# Replacements in a minibinder against a DUF7053 protein

The target was a DUF7053 domain-containing protein from Pleosporomycetidae.

Target sequence: MFSLSTTATLHHVTNLPPGTAPEDAIRLLHNHEVLIRFDPEFAHFDNLPANPSNPEAKRYKITDHMHALPKGLWDSTVTFEAEMTDTEDGVLWIIKAPLGLVQRTTWRCLRTASLAEEDRKGEGEWSLVEDVEINANRLLVGTVKGKCEENWPGAHGKFVKHLKGEP

Starting binder sequence: QEEREEILKEARELFKEAKEEAEEASDDDDDDDESEESYIQIVNLVLREMYKKYGFTVEELRALLQ

In silico complex, binder last:
């Protein structure tokens, strides 16, 4: 059976507080379990064995809550696999779900001055930069993109709170 | 109208593919709730997309599922 894939992208920038040490931000970006819990729909995760062909990526089976229709009518969960690989300036997520859905997300701590002018906001020298690429059937891609767009400000806010040592 | 019919056709094909994938992923367990859960997840994602992005009504979506 033939189905058509499409690609959607997102780009999100959050200025980090003045005085942030980039080493602290990168260390937090390497803490996979904390980042996974930033998802407001997060239910739980399990560790998965590493893929021998890519042993540097840590693998997780993540379960989120999902509400397709009004609450109480069709509550369910969705489960997907995530591979998370530490990079020099952050972390790479590769999320795979059924029917060929692939999401590639990077979170990077970059100098604010190195960013495009429209992304240079705030007083901090460093910024959290999230880039997302979603490849999926056109009937799936919009829901995934919409979830990312709704959730990113909260997730970035949690990142900033953790940098400040707030719970 | 033609776009809506094309989306309905694409949704039916996607549901069929998801059902086949769920059946292939099934092992010899007797727990049929787990084997159908991934299919239901896909159906719900597609219904939400059709509702929110393409403006299908709940009645139209229910008719799609029979």
């Amino acid at each position: 059976m033939f189905s058509l894939s499409t690609t959607a992208t997102l780009h999100h920038v959050t200025n980090l507080p003045p005085g942030t040490a980039p080493e602290d931000a990168i260390r937090l970006l390497h803490n996979h379990e904390v980042l996974i819990r930033f998802d407001p729909e997060f239910a739980h995760f399990d560790n998965l064995p590493a893929n021998p062909s890519n042993p540097e990526a840590k693998r997780y089976k993540i379960t989120d809550h999902m509400h397709a229709l009004p609450k109480g009518l069709w509550d369910s969960t969705v489960t997907f696999e995530a591979e998370m690989t530490d990079t020099e300036d952050g972390v790479l997520w590769i999320i795979k779900a059924p029917l060929g859905l692939v999401q590639r997300t990077t979170w990077r701590c970059l100098r604010t001055a190195s960013l495009a002018e429209e992304d240079r906001k705030g007083e901090g020298e460093w910024s959290l930069v999230e880039d997302v690429e979603i490849n999926a059937n056109r009937l799936l891609v919009g829901t995934v993109k919409g979830k990312c767009e709704e959730n990113w400000p909260g997730a970035h806010g949690k990142f900033v709170k953790h940098l400040k040592g707030e719970p | 109208q033609e776009e809506r019919e094309e989306i309905l056709k694409e949704a039916r094909e996607l549901f069929k593919e998801a059902k086949e994938e769920a059946e292939e992923a099934s092992d010899d367990d007797d727990d049929d709730d787990e084997s159908e859960e991934s299919y239901i997840q896909i159906v719900n994602l597609v219904l939400r997309e059709m509702y929110k992005k393409y403006g299908f009504t709940v009645e139209e979506l229910r008719a799609l599922l029979q």

All structures and effects on binding were computational predictions, not measurements.

1. Replacing E with P at position 13 and A with G at position 18, both in the binder's first helix, left the ranking about the same. Neither the start nor this variant could be placed reliably on the target. Proline and glycine usually weaken helices, but there may have been little interface to lose. The start remained the running best.

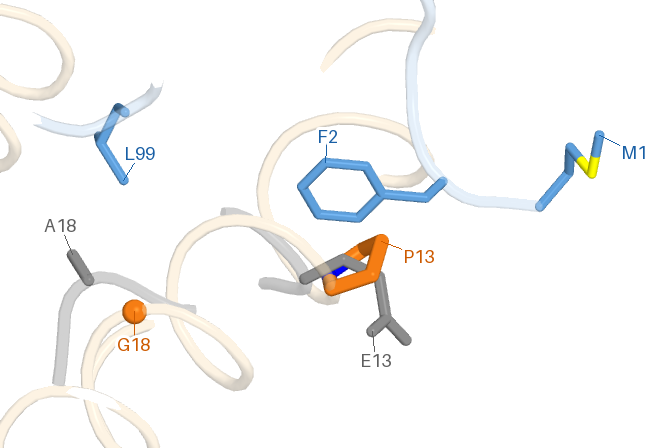
E to P at position 13 and A to G at position 18, with old side chains in gray, new ones in orange and target M1, F2 and L99 in blue. Dashes in these pictures mark polar contacts in a single prediction; the description keeps to bonds found in a majority of the models.

2. The variant with I to E at position 7 and E to A at position 10 ranked lower than the start and was dropped. With these first-helix replacements the binding mode was still uncertain, so no contact explained the loss.

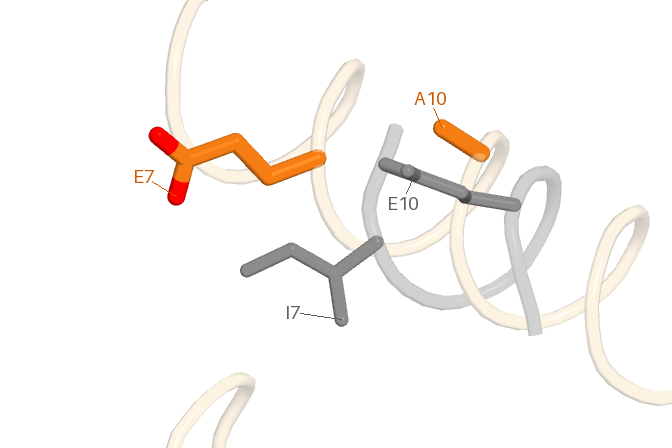
I to E at position 7 and E to A at position 10, with the old binder overlaid on the new pose and no target residue near enough to draw.

3. E to L at position 17 was predicted to be harmless but brought no gain. The leucine, in the first helix, only grazed target L99, perhaps burying too little nonpolar surface to matter. It was not kept.

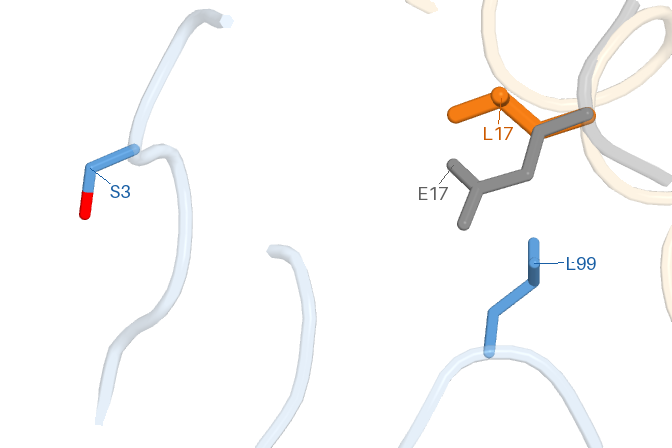
E to L at position 17, with target S3 and L99.

4. Together, I to W at position 7, E to V at position 10 and I to Y at position 42 ranked about level with the start. Adding aromatic rings to the first and second helices produced no well-defined interface, and the start stayed the running best.

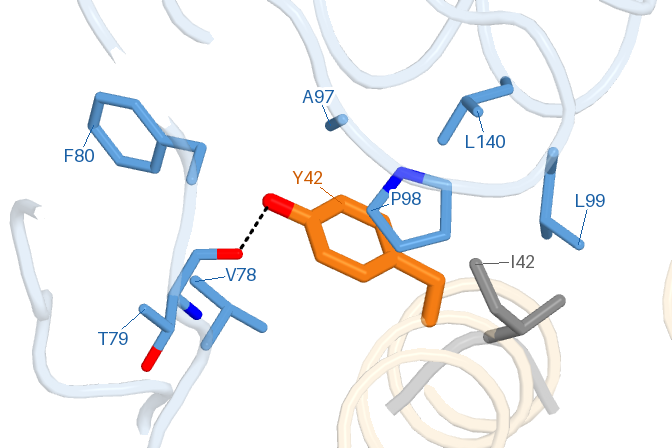
I to Y at position 42, with target V78, F80, P98, L99 and L140.

5. E to F at position 49 gave a predicted gain and became the running best. The previously unplaced binder now had a defined position, with this second-helix ring lying against G142 and T143 in a target helix. Glycine leaves the backbone exposed, and that shallow patch probably suited a neutral side chain better than a carboxylate, which is costly to bury.

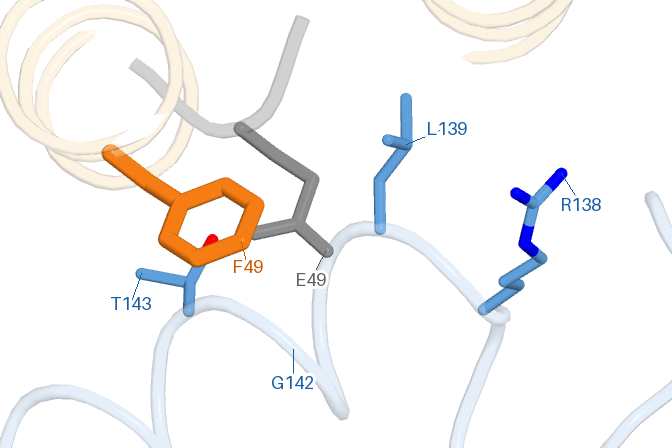
E to F at position 49, with target R138, L139, G142 and T143.

6. Combining E to W at position 10, L to F at position 14 and L to I at position 45 caused a large predicted loss. In the running best, binder E10 formed a salt bridge with target R138, binder L14 nestled against target L99, N137 and L139, and binder L45 met target M66 and V78. The variant no longer docked reliably and was discarded. The lost charge pair or either reshaped hydrophobic side chain could have been responsible.

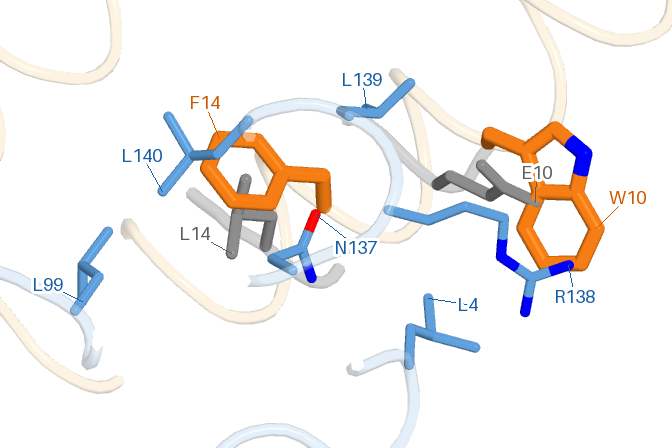
E to W at position 10 and L to F at position 14, with target L4, L99, N137, R138 and L139.

7. With D to E at position 33, R to T at position 48 and M to L at position 50, the design ranked higher, and all three second-helix replacements were carried forward. Binder R48 had paired with target E41 and touched target M66 and A68, whereas the smaller threonine rested on target T143. Positions 33 and 50 made no lasting contact before or after.

The binder also shifted: its E37 gained a salt bridge to target K61, and its Y39 and I40 engaged target W74 through packing and a backbone hydrogen bond, respectively, while some packing elsewhere was lost. Removing the long arginine may have allowed this, although no variant isolated that replacement.

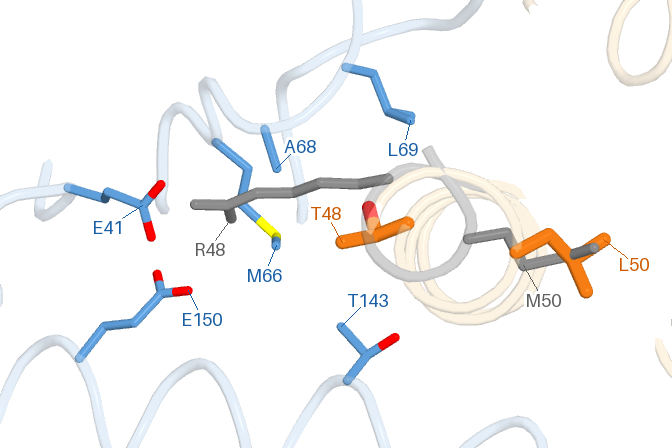
R to T at position 48 and M to L at position 50, with target E41, M66, A68 and T143.

8. N to R at position 44 was predicted to be very harmful and was rejected. The asparagine, midway along the second helix, had hydrogen-bonded to the backbone of target D75 and sat against target V78. With arginine, the binder's placement became uncertain, suggesting that a long, charged side chain could not reproduce this close polar fit.

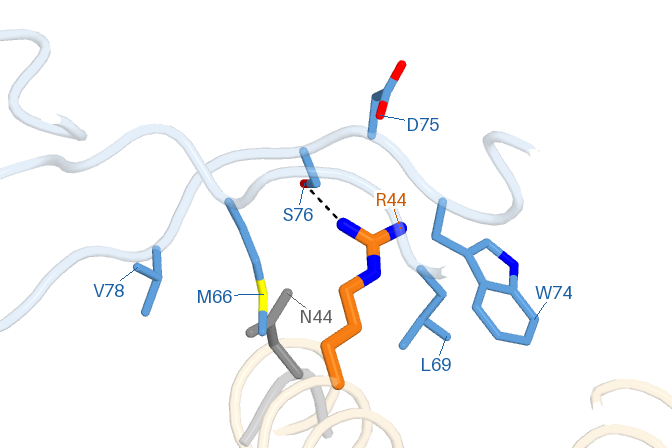
N to R at position 44, with target M66, W74, D75 and V78.

9. Pairing E to F at position 21 with I to L at position 40 lowered the ranking, and neither was kept. Binder position 21 lost its faint contact with target P98 and L99. Binder L40 still touched target W74 but lacked isoleucine's backbone hydrogen bond to it and its contact with target D75. Binder Y39 also left W74. A looser hold on this target loop plausibly outweighed new packing elsewhere, though the two replacements were not separated.

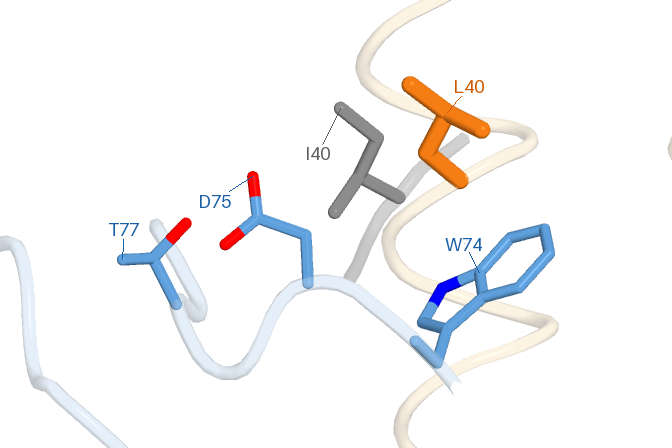
I to L at position 40, with target W74, D75 and T77.

10. T to S at position 48 was a predicted loss, so threonine stayed. Serine touched target A68 instead of T143. Despite some new contacts, the links from binder E37 to target K61 and from binder Y39 and I40 to target W74 disappeared. Threonine's extra methyl group may have helped seat the helix so that these contacts could form.

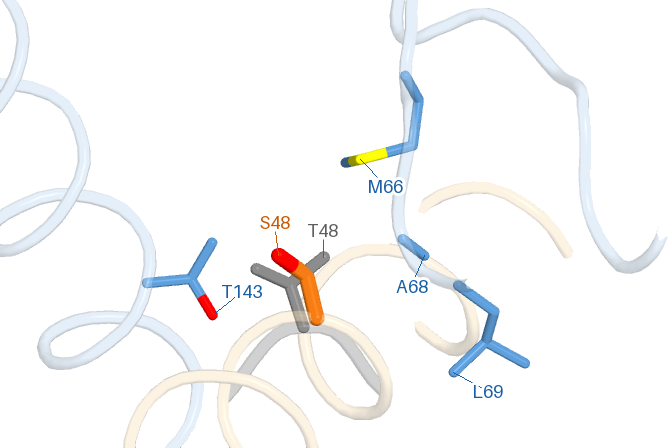
T to S at position 48, with target M66, A68, L69 and T143.

11. E to Q at position 13 and Q to Y at position 41 were jointly predicted to be helpful, giving a new running best. Position 13 had no stable target contact in either form. Binder Q41 had touched only target V78, while the tyrosine also reached target F80 and A97. Binder A18 and E21 gained contacts around target P98 and L99, although other contacts were lost, including a salt bridge from binder K52 to target E150. The ring's wider hydrophobic coverage was the likelier cause, but it was not tested alone.

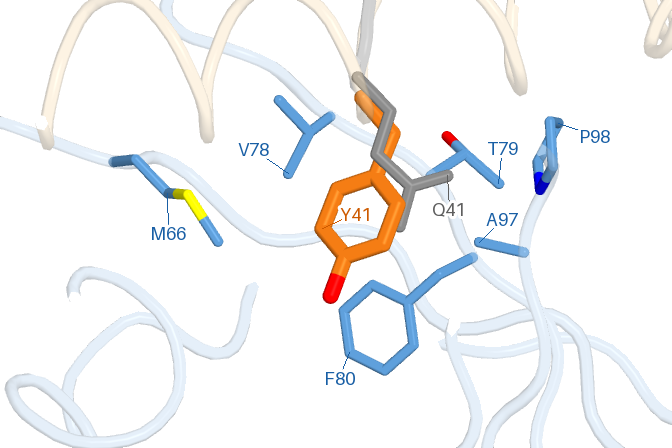
Q to Y at position 41, with target V78, F80 and A97.

12. A variant carrying V to F at position 46 and V to Y at position 58 ranked far lower and was set aside. Binder V46 had lain against target L140, and binder V58, in the third helix, against target P70. No dependable binding mode remained, possibly because one or both rings were too bulky for a space that fitted valine.

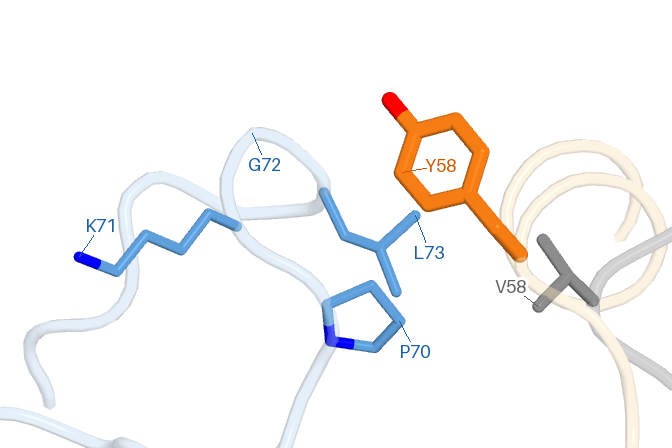
V to Y at position 58, with target P70, K71, G72 and L73.

13. I to V at position 7 made little difference to the ranking, and isoleucine was retained. Both side chains only brushed target R138 and L139, consistent with a peripheral site that tolerated a slightly smaller residue.

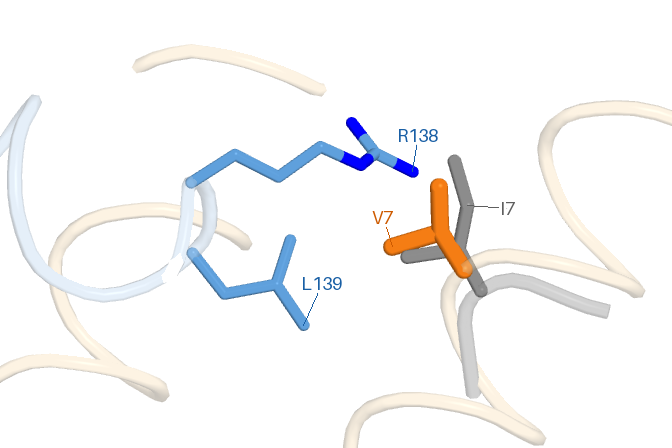
I to V at position 7, with target R138 and L139.

14. E to D at position 37 was predicted to be harmless, leaving the running best unchanged. Aspartate preserved both the salt bridge to target K61 and the contact with target T79. Side-chain length seemed to matter little here while the negative charge remained.

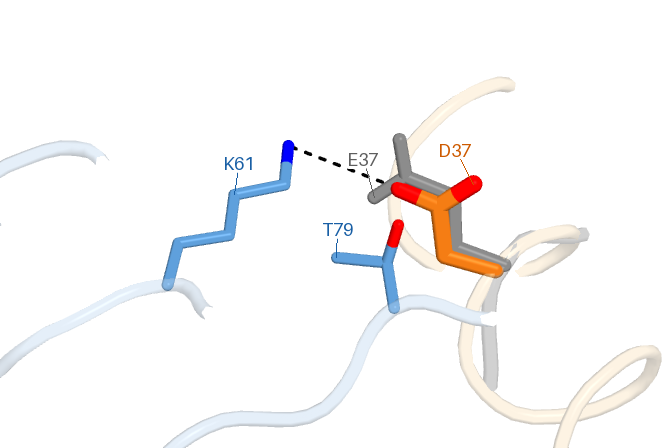
E to D at position 37, with target K61 and T79.

15. L to Y at position 14, A to K at position 18 and A to L at position 22 together brought a large predicted loss and were not adopted. Binder Y14 exchanged target L99 for L140, binder K18 put a charged side chain beside the nonpolar L99, and position 22 still made no consistent contact. Binder E21 lost its hold on target P98 and L99, and binder E37 traded its salt bridge for a hydrogen bond to target T79. The added bulk may have displaced the first helix.

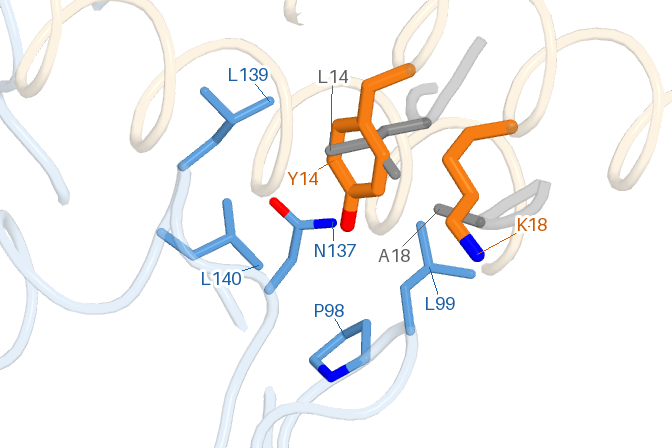
L to Y at position 14 and A to K at position 18, with target P98, L99, N137, L139 and L140.

16. F to N at position 49 ranked higher and was kept. Like phenylalanine, asparagine touched target L139 and G142 and had a backbone hydrogen bond with target T143, but it added a hydrogen bond to the backbone of L139. Binder I7 and Y54 also settled against L139, and binder E34 paired with target K61. A neutral amide seemed to suit this patch by both covering it and satisfying an exposed backbone group.

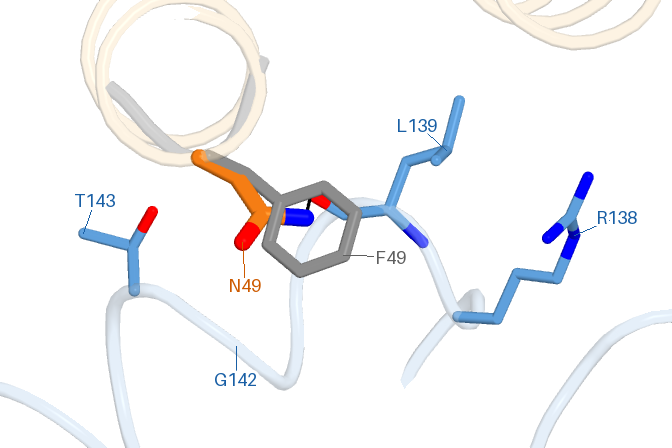
F to N at position 49, with target R138, L139, G142 and T143.

Variant 16 was the best overall, ranking far higher than the start, with a confidently predicted interface. It carried E to Q at position 13, D to E at 33, Q to Y at 41, R to T at 48, E to N at 49 and M to L at 50.

Final binder sequence: QEEREEILKEARQLFKEAKEEAEEASDDDDDDEESEESYIYIVNLVLTNLYKKYGFTVEELRALLQ

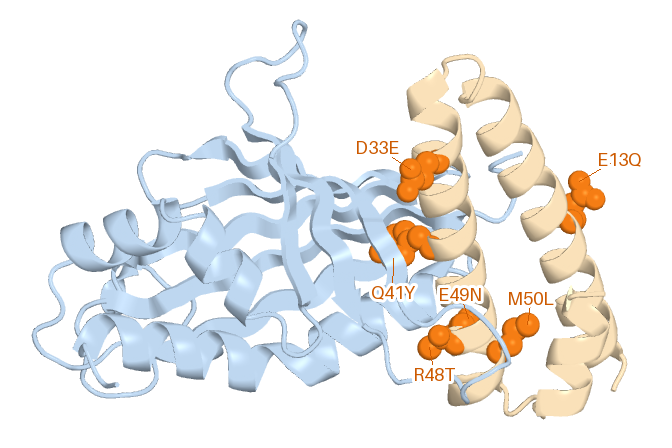
The final complex, with the target in pale blue, the binder in pale orange and side chains that differ from the start as orange spheres.

The predictions favored an interface carried by the binder's second helix: an acid at position 37 for target K61, tyrosine at 41 over target V78, F80 and A97, threonine at 48 against target T143, and asparagines at 44 and 49 to hydrogen-bond to the target's backbone. On evidence from combined replacements only, they also favored keeping binder I40 beside target W74, binder E10 opposite target R138, and aliphatic residues at binder positions 14, 18, 45, 46 and 58. They disfavored arginine at 44, serine at 48 and glutamate at 49, as well as combinations that placed aromatic rings at 14, 46 or 58.